Changes to a minibinder against the transcriptional regulator YhcF

The target is YhcF, a GntR-family DNA-binding regulator from Actinomycetota, or possibly one domain of it: MRWTVDHSSRETLPLQIVACVRRGVASGELAVGERLPPAAELAEALSVDRNTVLAAYRRLRDDGVLEFRRGRGARVASSVTEPSPVTEAATTLVAVARRHGLGRQDLIRLIERLT

The starting design is a 94-residue minibinder: MSRLEELERAFEATDDIAGYADEVFIDGYDESYLKFWNPMIEELKEKVVNEELEKFLEENKGNPQKVYKYLVKLADNLEKEVKKLRKELEKENQ

In silico complex, binder last:
Amino acid sequence: MRWTVDHSSRETLPLQIVACVRRGVASGELAVGERLPPAAELAEALSVDRNTVLAAYRRLRDDGVLEFRRGRGARVASSVTEPSPVTEAATTLVAVARRHGLGRQDLIRLIERLT
Amino acid sequence: MSRLEELERAFEATDDIAGYADEVFIDGYDESYLKFWNPMIEELKEKVVNEELEKFLEENKGNPQKVYKYLVKLADNLEKEVKKLRKELEKENQ
């Protein structure tokens, strides 16, 4: 798993870390149940404040991408199905479909054909 | 919601928050971490409706390490209760 941040980016450091995790999950580099680095270790590796990593891990937990268990660290949640860019694209698809009168079943059938 | 489902939900919520708290407290407590901790405590109150827990959390909101230790123990106890109830229900279904 490659971890990178760009301090000159307009995107906040927590959101960049969130994107890193989502790319790793989408690519299969982070498997379901795989442990992420402790927040302190990742913060040191990326030269960011530990609060930056804690914020990212909190966001990923809230989004259902990570789960936490006592003594087991941050792990890719068993329910993870959608990385952040895919969720954005899907949200756009839903909005476009609604404007054109397509319902939930139409979208399900479309996705089933494309996958 | 069944009694088992309520216990499982309470255990999972408590275990999740205790696990995140491990990350917060691994290098010692820092006041700046309260902004991540406090919203999770509010979430716990919503998911685990329990007067005794809510009173404990309110009485100890200034001592997050004490709350953390309590949640670890509560998660341990809830896990045991879940396992016990599952075993009882399996016997009833035989």
């Amino acid at each position: 798993m490659r971890w990178t941040v760009d301090h000159s980016s307009r995107e906040t450091l927590p959101l960049q870390i969130v994107a890193c995790v989502r790319r790793g999950v989408a690519s299969g580099e982070l498997a379901v149940g795989e442990r992420l680095p402790p927040a302190a270790e990742l913060a040191e590796a990326l030269s960011v404040d530990r609060n930056t990593v804690l914020a990212a891990y909190r966001r990923l937990r809230d989004d259902g991408v990570l789960e936490f268990r006592r003594g087991r660290g941050a792990r890719v949640a068993s329910s993870v199905t959608e990385p952040s860019p895919v969720t954005e694209a899907a949200t756009t698809l839903v909005a476009v479909a609604r404007r054109h009168g397509l319902g939930r079943q139409d979208l399900i059938r479309l996705i089933e054909r494309l996958t | 919601m069944s009694r088992l489902e309520e216990l499982e939900r309470a255990f999972e919520a408590t275990d999740d928050i205790a696990g995140y708290a491990d990350e917060v407290f691994i290098d010692g407590y820092d006041e700046s971490y309260l902004k991540f901790w406090n919203p999770m405590i509010e979430e716990l109150k919503e998911k685990v409706v329990n007067e005794e827990l809510e009173k404990f959390l309110e009485e100890n909101k200034g001592n997050p390490q004490k709350v953390y230790k309590y949640l670890v123990k509560l998660a341990d106890n809830l896990e045991k209760e879940v396992k016990k109830l599952r075993k009882e229900l399996e016997k009833e279904n035989q």

The site combines arginines with a nonpolar patch. A helical stretch of the target presents R50, N51, L54, A55, Y57, R58 and R61, and a nearby loop supplies F68, R69, R70 and G71. The binder lays Y20 from helix 1 and Y33 and F36 from helix 2 against this surface, while acidic residues on helices 1, 2 and 4 and in the loop after helix 1 pair with the arginines.

All structures and binding effects here are computational predictions, not measurements. Each mutant is compared with its parent, the best design so far, and its changes are carried forward only if it does better.

The first mutant makes three changes in helix 1, D to Y at position 16, D to E at position 22 and E to I at position 23, and predicted binding is reduced. Y16 packs against target R61 and F68 and hydrogen bonds to R58, but gives up the salt bridge to R61. I23 trades a hydrogen bond to the target's A39 backbone for contact with G73 and A74, while E22 keeps the bond to G71. The new packing may not repay the lost polar contacts, though no single change can be blamed.

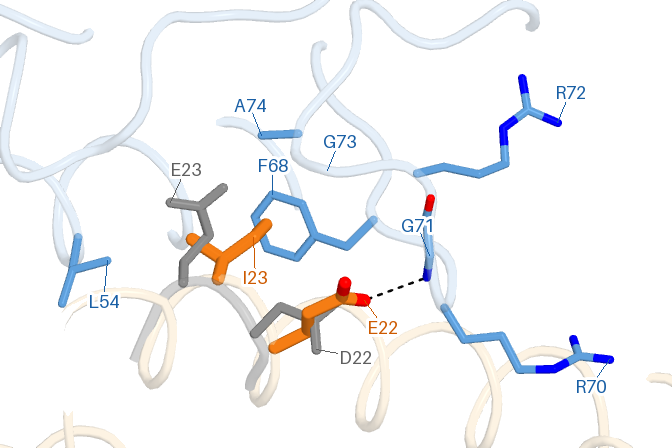
E to I at position 23 and D to E at position 22, near target F68, G71, G73 and A74, with old side chains gray, new ones orange and target residues blue. Dashes in these pictures mark polar contacts in a single prediction; the text goes by what most predictions agree on, which may be fewer bonds.

Changing Y to H at position 20 is predicted to impair binding. The tyrosine lies against target Y57, R58 and F68 and hydrogen bonds to the L54 backbone. Histidine keeps only R58 and F68, probably because its smaller, more polar ring fills this patch less well.

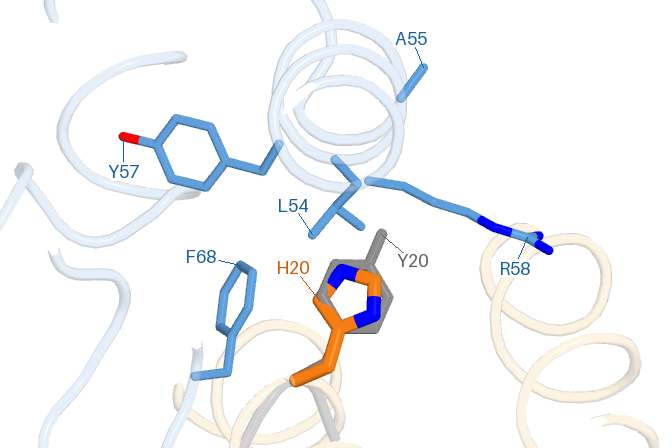
Y to H at position 20, among target L54, Y57, R58 and F68.

With G to L at position 28, in the loop after helix 1, the modelled interaction gets much weaker. Neither residue holds a steady contact with the target, yet binder Y20 loses its hold on L54, Y57 and R58. Glycine allows backbone angles that leucine resists, so the loop may need it to seat the neighbouring helices.

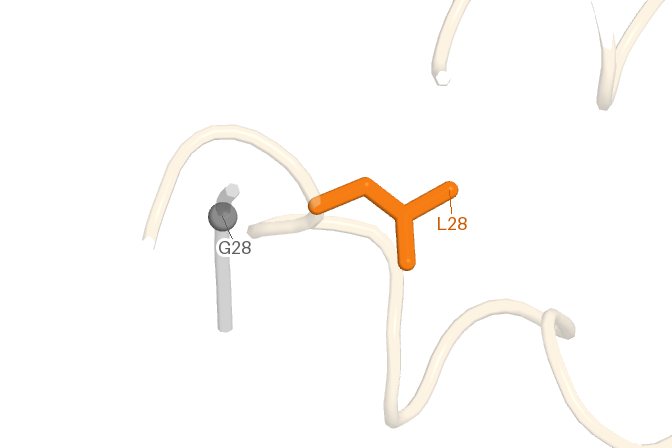
G to L at position 28, with the old binder laid onto the new pose.

M to L at position 40, in helix 2, leaves predicted binding essentially unchanged. Methionine rests against target R58 and R61, whereas leucine reaches only R58, which suggests that the extra contact is worth little.

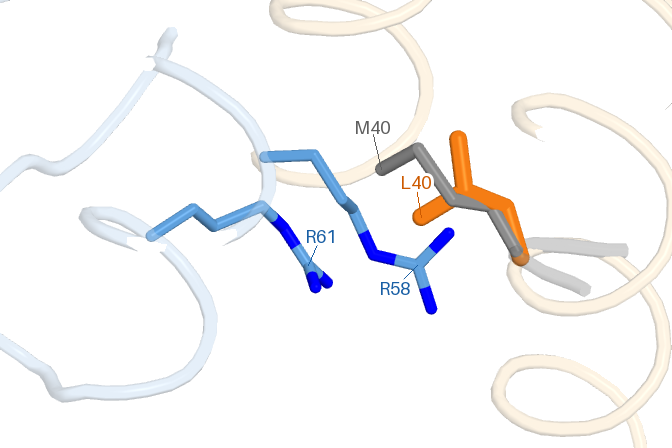
M to L at position 40, beside target R58 and R61.

A mutant combining I to L at position 17, G to F at position 19 and K to E at position 35 is predicted to bind far more weakly. The original residues only graze the target, and the mutant cannot be placed reliably. G19 in helix 1 lies by the target's F68 to R70 segment, where a phenyl ring may not fit, but that is a guess among three changes.

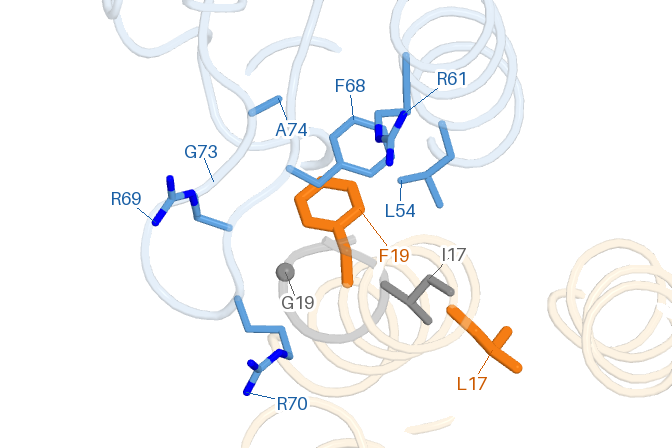
G to F at position 19 and I to L at position 17, with target R61, F68, R69 and R70.

F to L at position 11, in helix 1, performs about as well as the parent in silico. A glancing contact with target R70 disappears, as does the hydrogen bond from binder D16 to the F68 backbone. Neither appears essential.

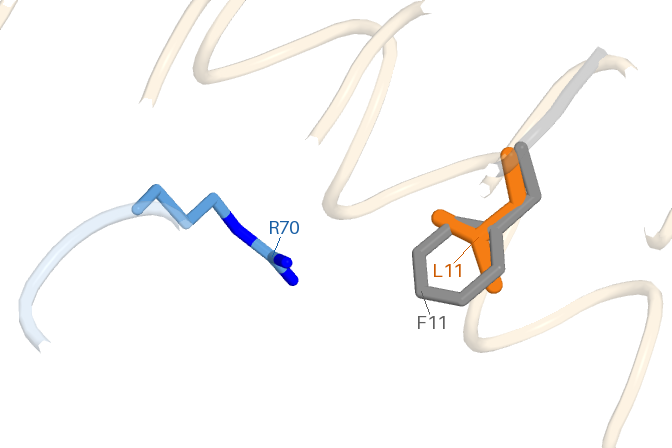
F to L at position 11, near target R70.

Together, V to S at position 24, D to L at position 27 and K to Y at position 35 reduce predicted binding. In the binder's loop, L27 spreads over target A39, A40, R50 and L54 but cannot keep the salt bridge to R50. Position 24 loses its backbone hydrogen bond to R50, and Y35 finds no steady partner. Binder E23 and Y33 also let go of R50, so a disturbed fit around that arginine is a plausible cause.

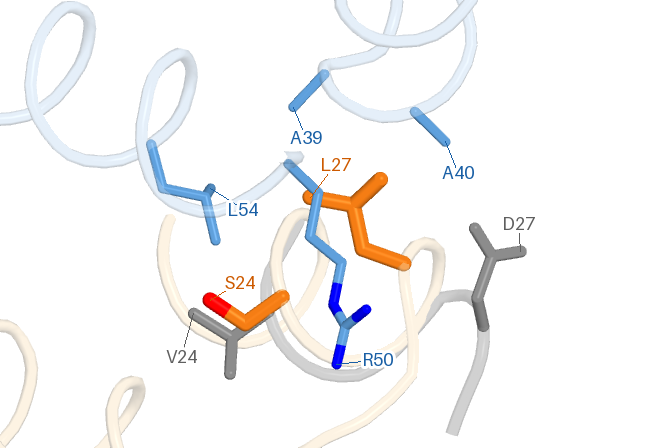
D to L at position 27 and V to S at position 24, with target A39, A40, R50 and L54.

Changing Y to F at position 20 is predicted to improve binding, and this mutant becomes the parent. The ring still sits against target Y57, R58 and F68, although the hydrogen bond to the L54 backbone is gone. Taken with the histidine result, this suggests that the patch prefers a full-sized nonpolar ring, and that the tyrosine hydroxyl costs more to bury than its bond returns.

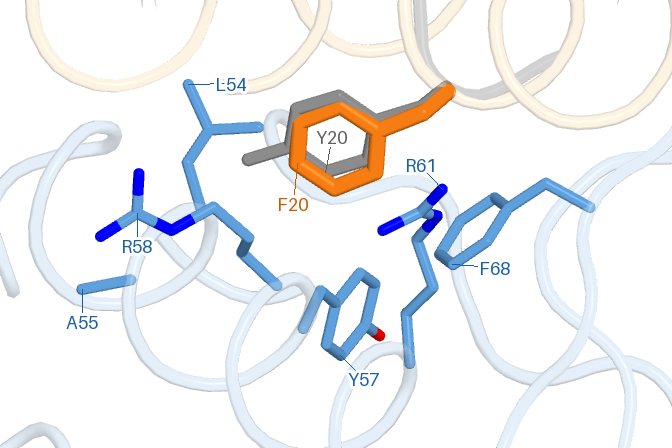
Y to F at position 20, among target L54, Y57, R58, R61 and F68.

A to L at position 18, in helix 1, underperforms in silico. Leucine packs against target R70, which alanine only brushes, but binder D15 loses its own packing there and its salt bridge to R69, and F20 slips off Y57. The added bulk seems to displace more useful contacts.

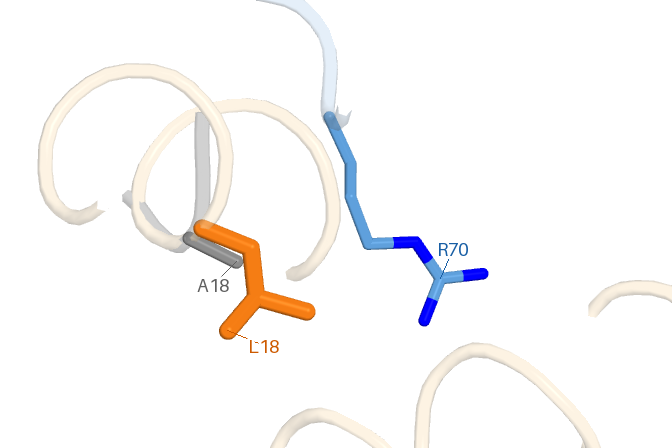
A to L at position 18, beside target R70.

Predicted binding stays about level with K to T at position 35. This helix 2 position swaps a marginal contact with target N51 for one with R58, and binder P39 settles against R58 without evident benefit.

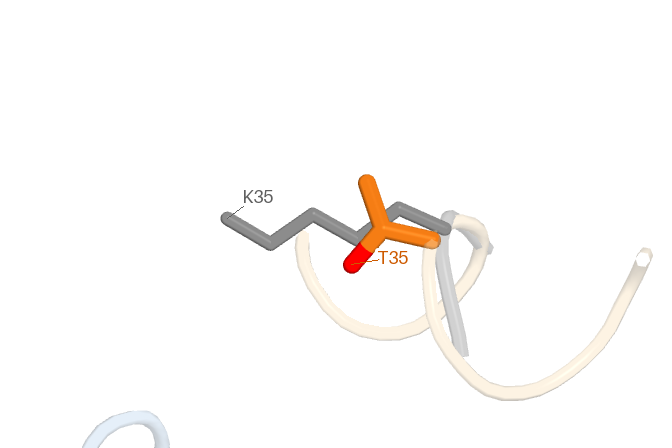
K to T at position 35, with the old binder superimposed on the new pose.

With I to H at position 17, P to F at position 39 and A to K at position 75, predicted binding is greatly reduced. No dependable pose emerges, so the new contacts are unknown. In the parent, I17 and P39 are peripheral, while A75 in helix 4 lies against target R70. A lysine there could crowd and repel the arginine, although either other change may contribute.

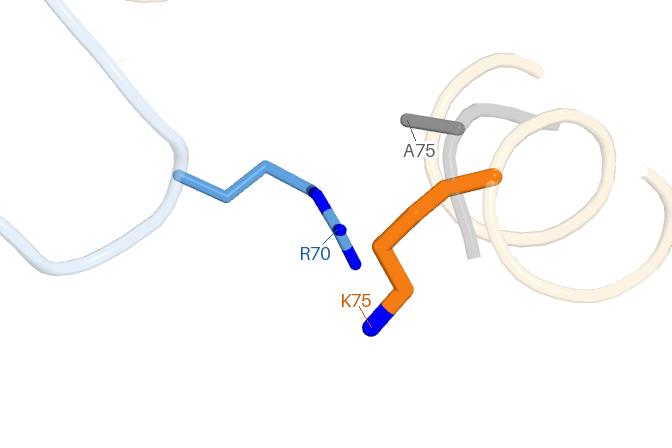
A to K at position 75, near target R70, with the mutant laid onto the parent's pose.

The combination of D to E at position 16, D to N at position 27 and M to L at position 40 outperforms the parent in silico, and all three are carried forward. The longer E16 keeps the salt bridge to target R61 and also packs against it, as binder F20 now does. N27 rests on target A40 and makes a backbone hydrogen bond with R50, both of which the parent's D27 only skims. L40 has little contact and was neutral alone in the starting design, so the gain probably comes from position 16, position 27 or both.

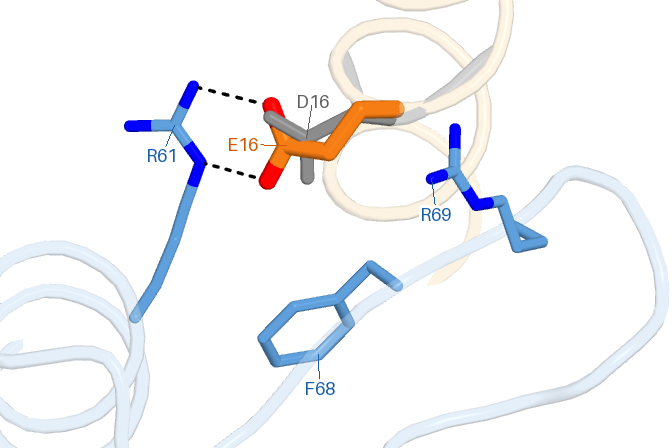
D to E at position 16, with target R61, F68 and R69.

D to E at position 76, in helix 4, makes no appreciable difference to predicted binding. The salt bridge to target R70 fades to a passing contact, perhaps tolerated because binder D15 and E79 also pair with that arginine.

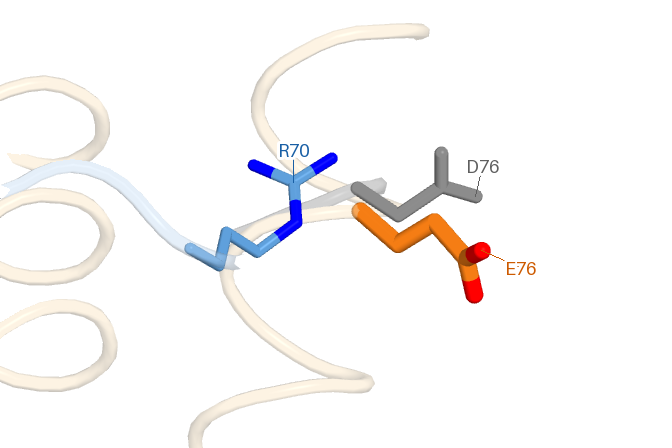
D to E at position 76, beside target R70.

With V to I at position 24, in helix 1, the modelled interaction gets stronger, giving a new parent. Valine scarcely reaches target R50 and isoleucine has no steady target contact, so the contacts do not explain the gain. Better packing within the binder is one possibility.

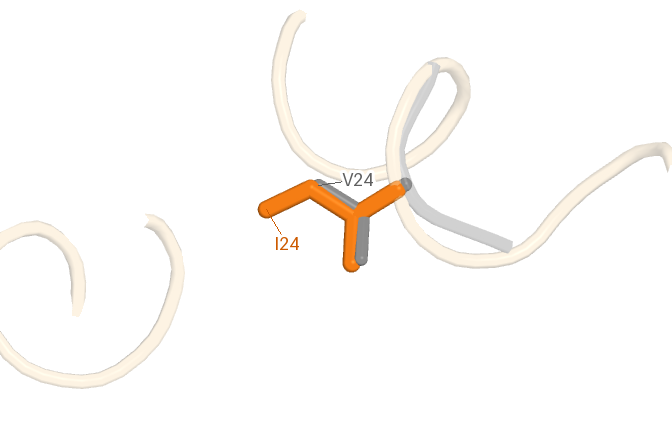
V to I at position 24 of the binder.

E to I at position 23, now on its own, is predicted to impair binding. Isoleucine keeps the contact with target F68 and adds G73, but the hydrogen bond to the A39 backbone goes. So do the backbone bonds from binder N27 and G28 to R50, and from D15 to R70. Glutamate's polar tip may help hold this part of the binder in register.

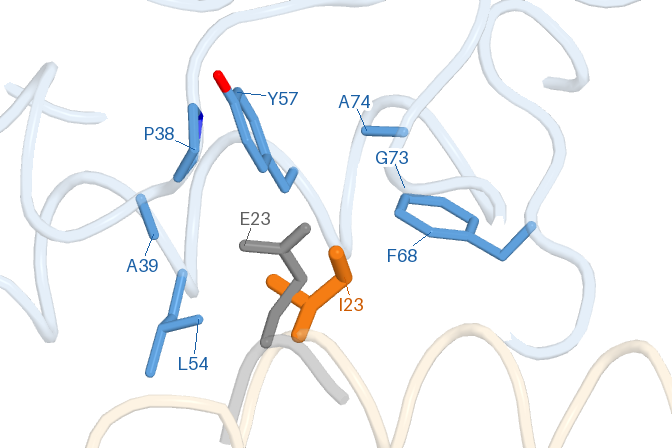
E to I at position 23, among target P38, A39, F68, G73 and A74.

After E to D at position 12, in helix 1, predicted binding is effectively unchanged. Both acids make a salt bridge and a backbone hydrogen bond with target R69, so side-chain length seems unimportant here.

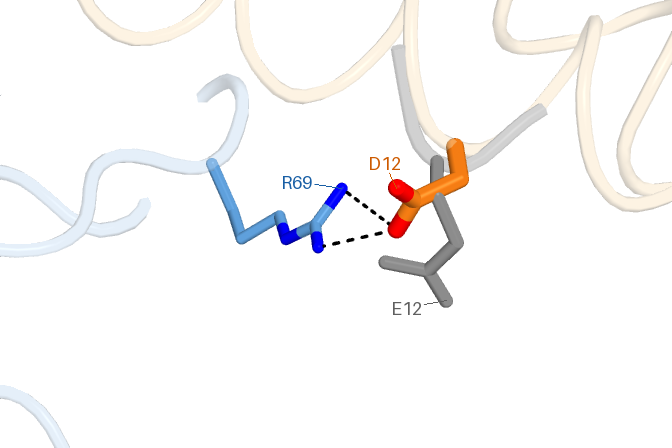
E to D at position 12, beside target R69.

The mutant with E to V at position 16 is predicted to bind much more weakly. Valine forfeits the salt bridge to target R61 and only grazes the surface, and backbone hydrogen bonds from binder E12 to R69 and from G28 to R50 also vanish. An acid appears important here, consistent with the decline of the earlier mutant carrying Y16.

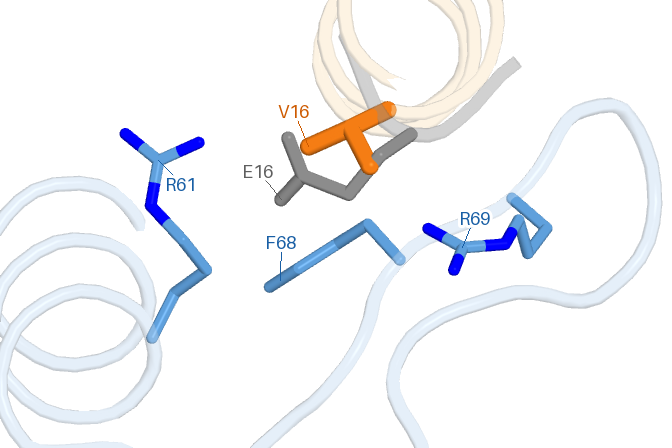
E to V at position 16, with target R61, F68 and R69.

The best design overall carries D to E at position 16, Y to F at position 20, V to I at position 24, D to N at position 27 and M to L at position 40. It far outperforms the starting design in silico, and its interface is predicted with confidence.

Its sequence is: MSRLEELERAFEATDEIAGFADEIFINGYDESYLKFWNPLIEELKEKVVNEELEKFLEENKGNPQKVYKYLVKLADNLEKEVKKLRKELEKENQ

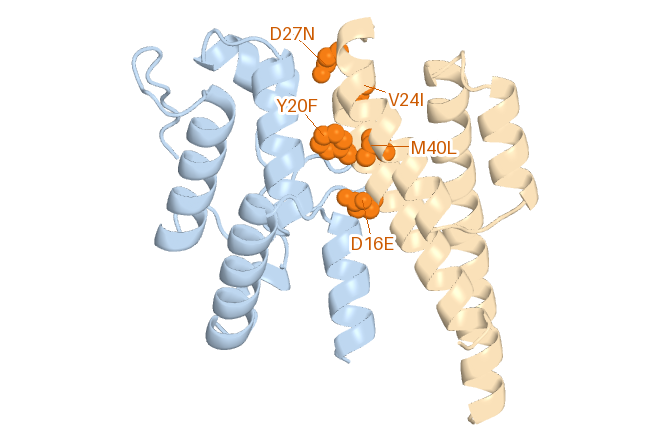
The whole final complex, with the target pale blue, the binder pale orange and side chains that differ from the start as orange spheres.

The predictions favor an aromatic centre ringed by acids. Binder position 20 does best with phenylalanine against target Y57, R58, R61 and F68, alongside Y33 and F36, which cover N51 and L54 but were never varied. Position 16 wants an acid for target R61, and position 23 favors a glutamate that can bond to the A39 backbone. Acids at 12, 15, 76 and 79 meet target R69 and R70, with either D or E serving at 12 and 76. Near target R50, the favored arrangement has isoleucine at 24 and glycine at 28, with asparagine at 27 supported only as part of a combination.

Positions 11, 35 and 40 tolerate the single changes tried. The predictions argue against replacing the acids at 16 or 23 with hydrophobic residues, putting a small polar ring at 20, or adding bulk at 18 or 28. More tentatively, since these came with other changes, they also disfavor a large residue at 19 and a positive charge at 75.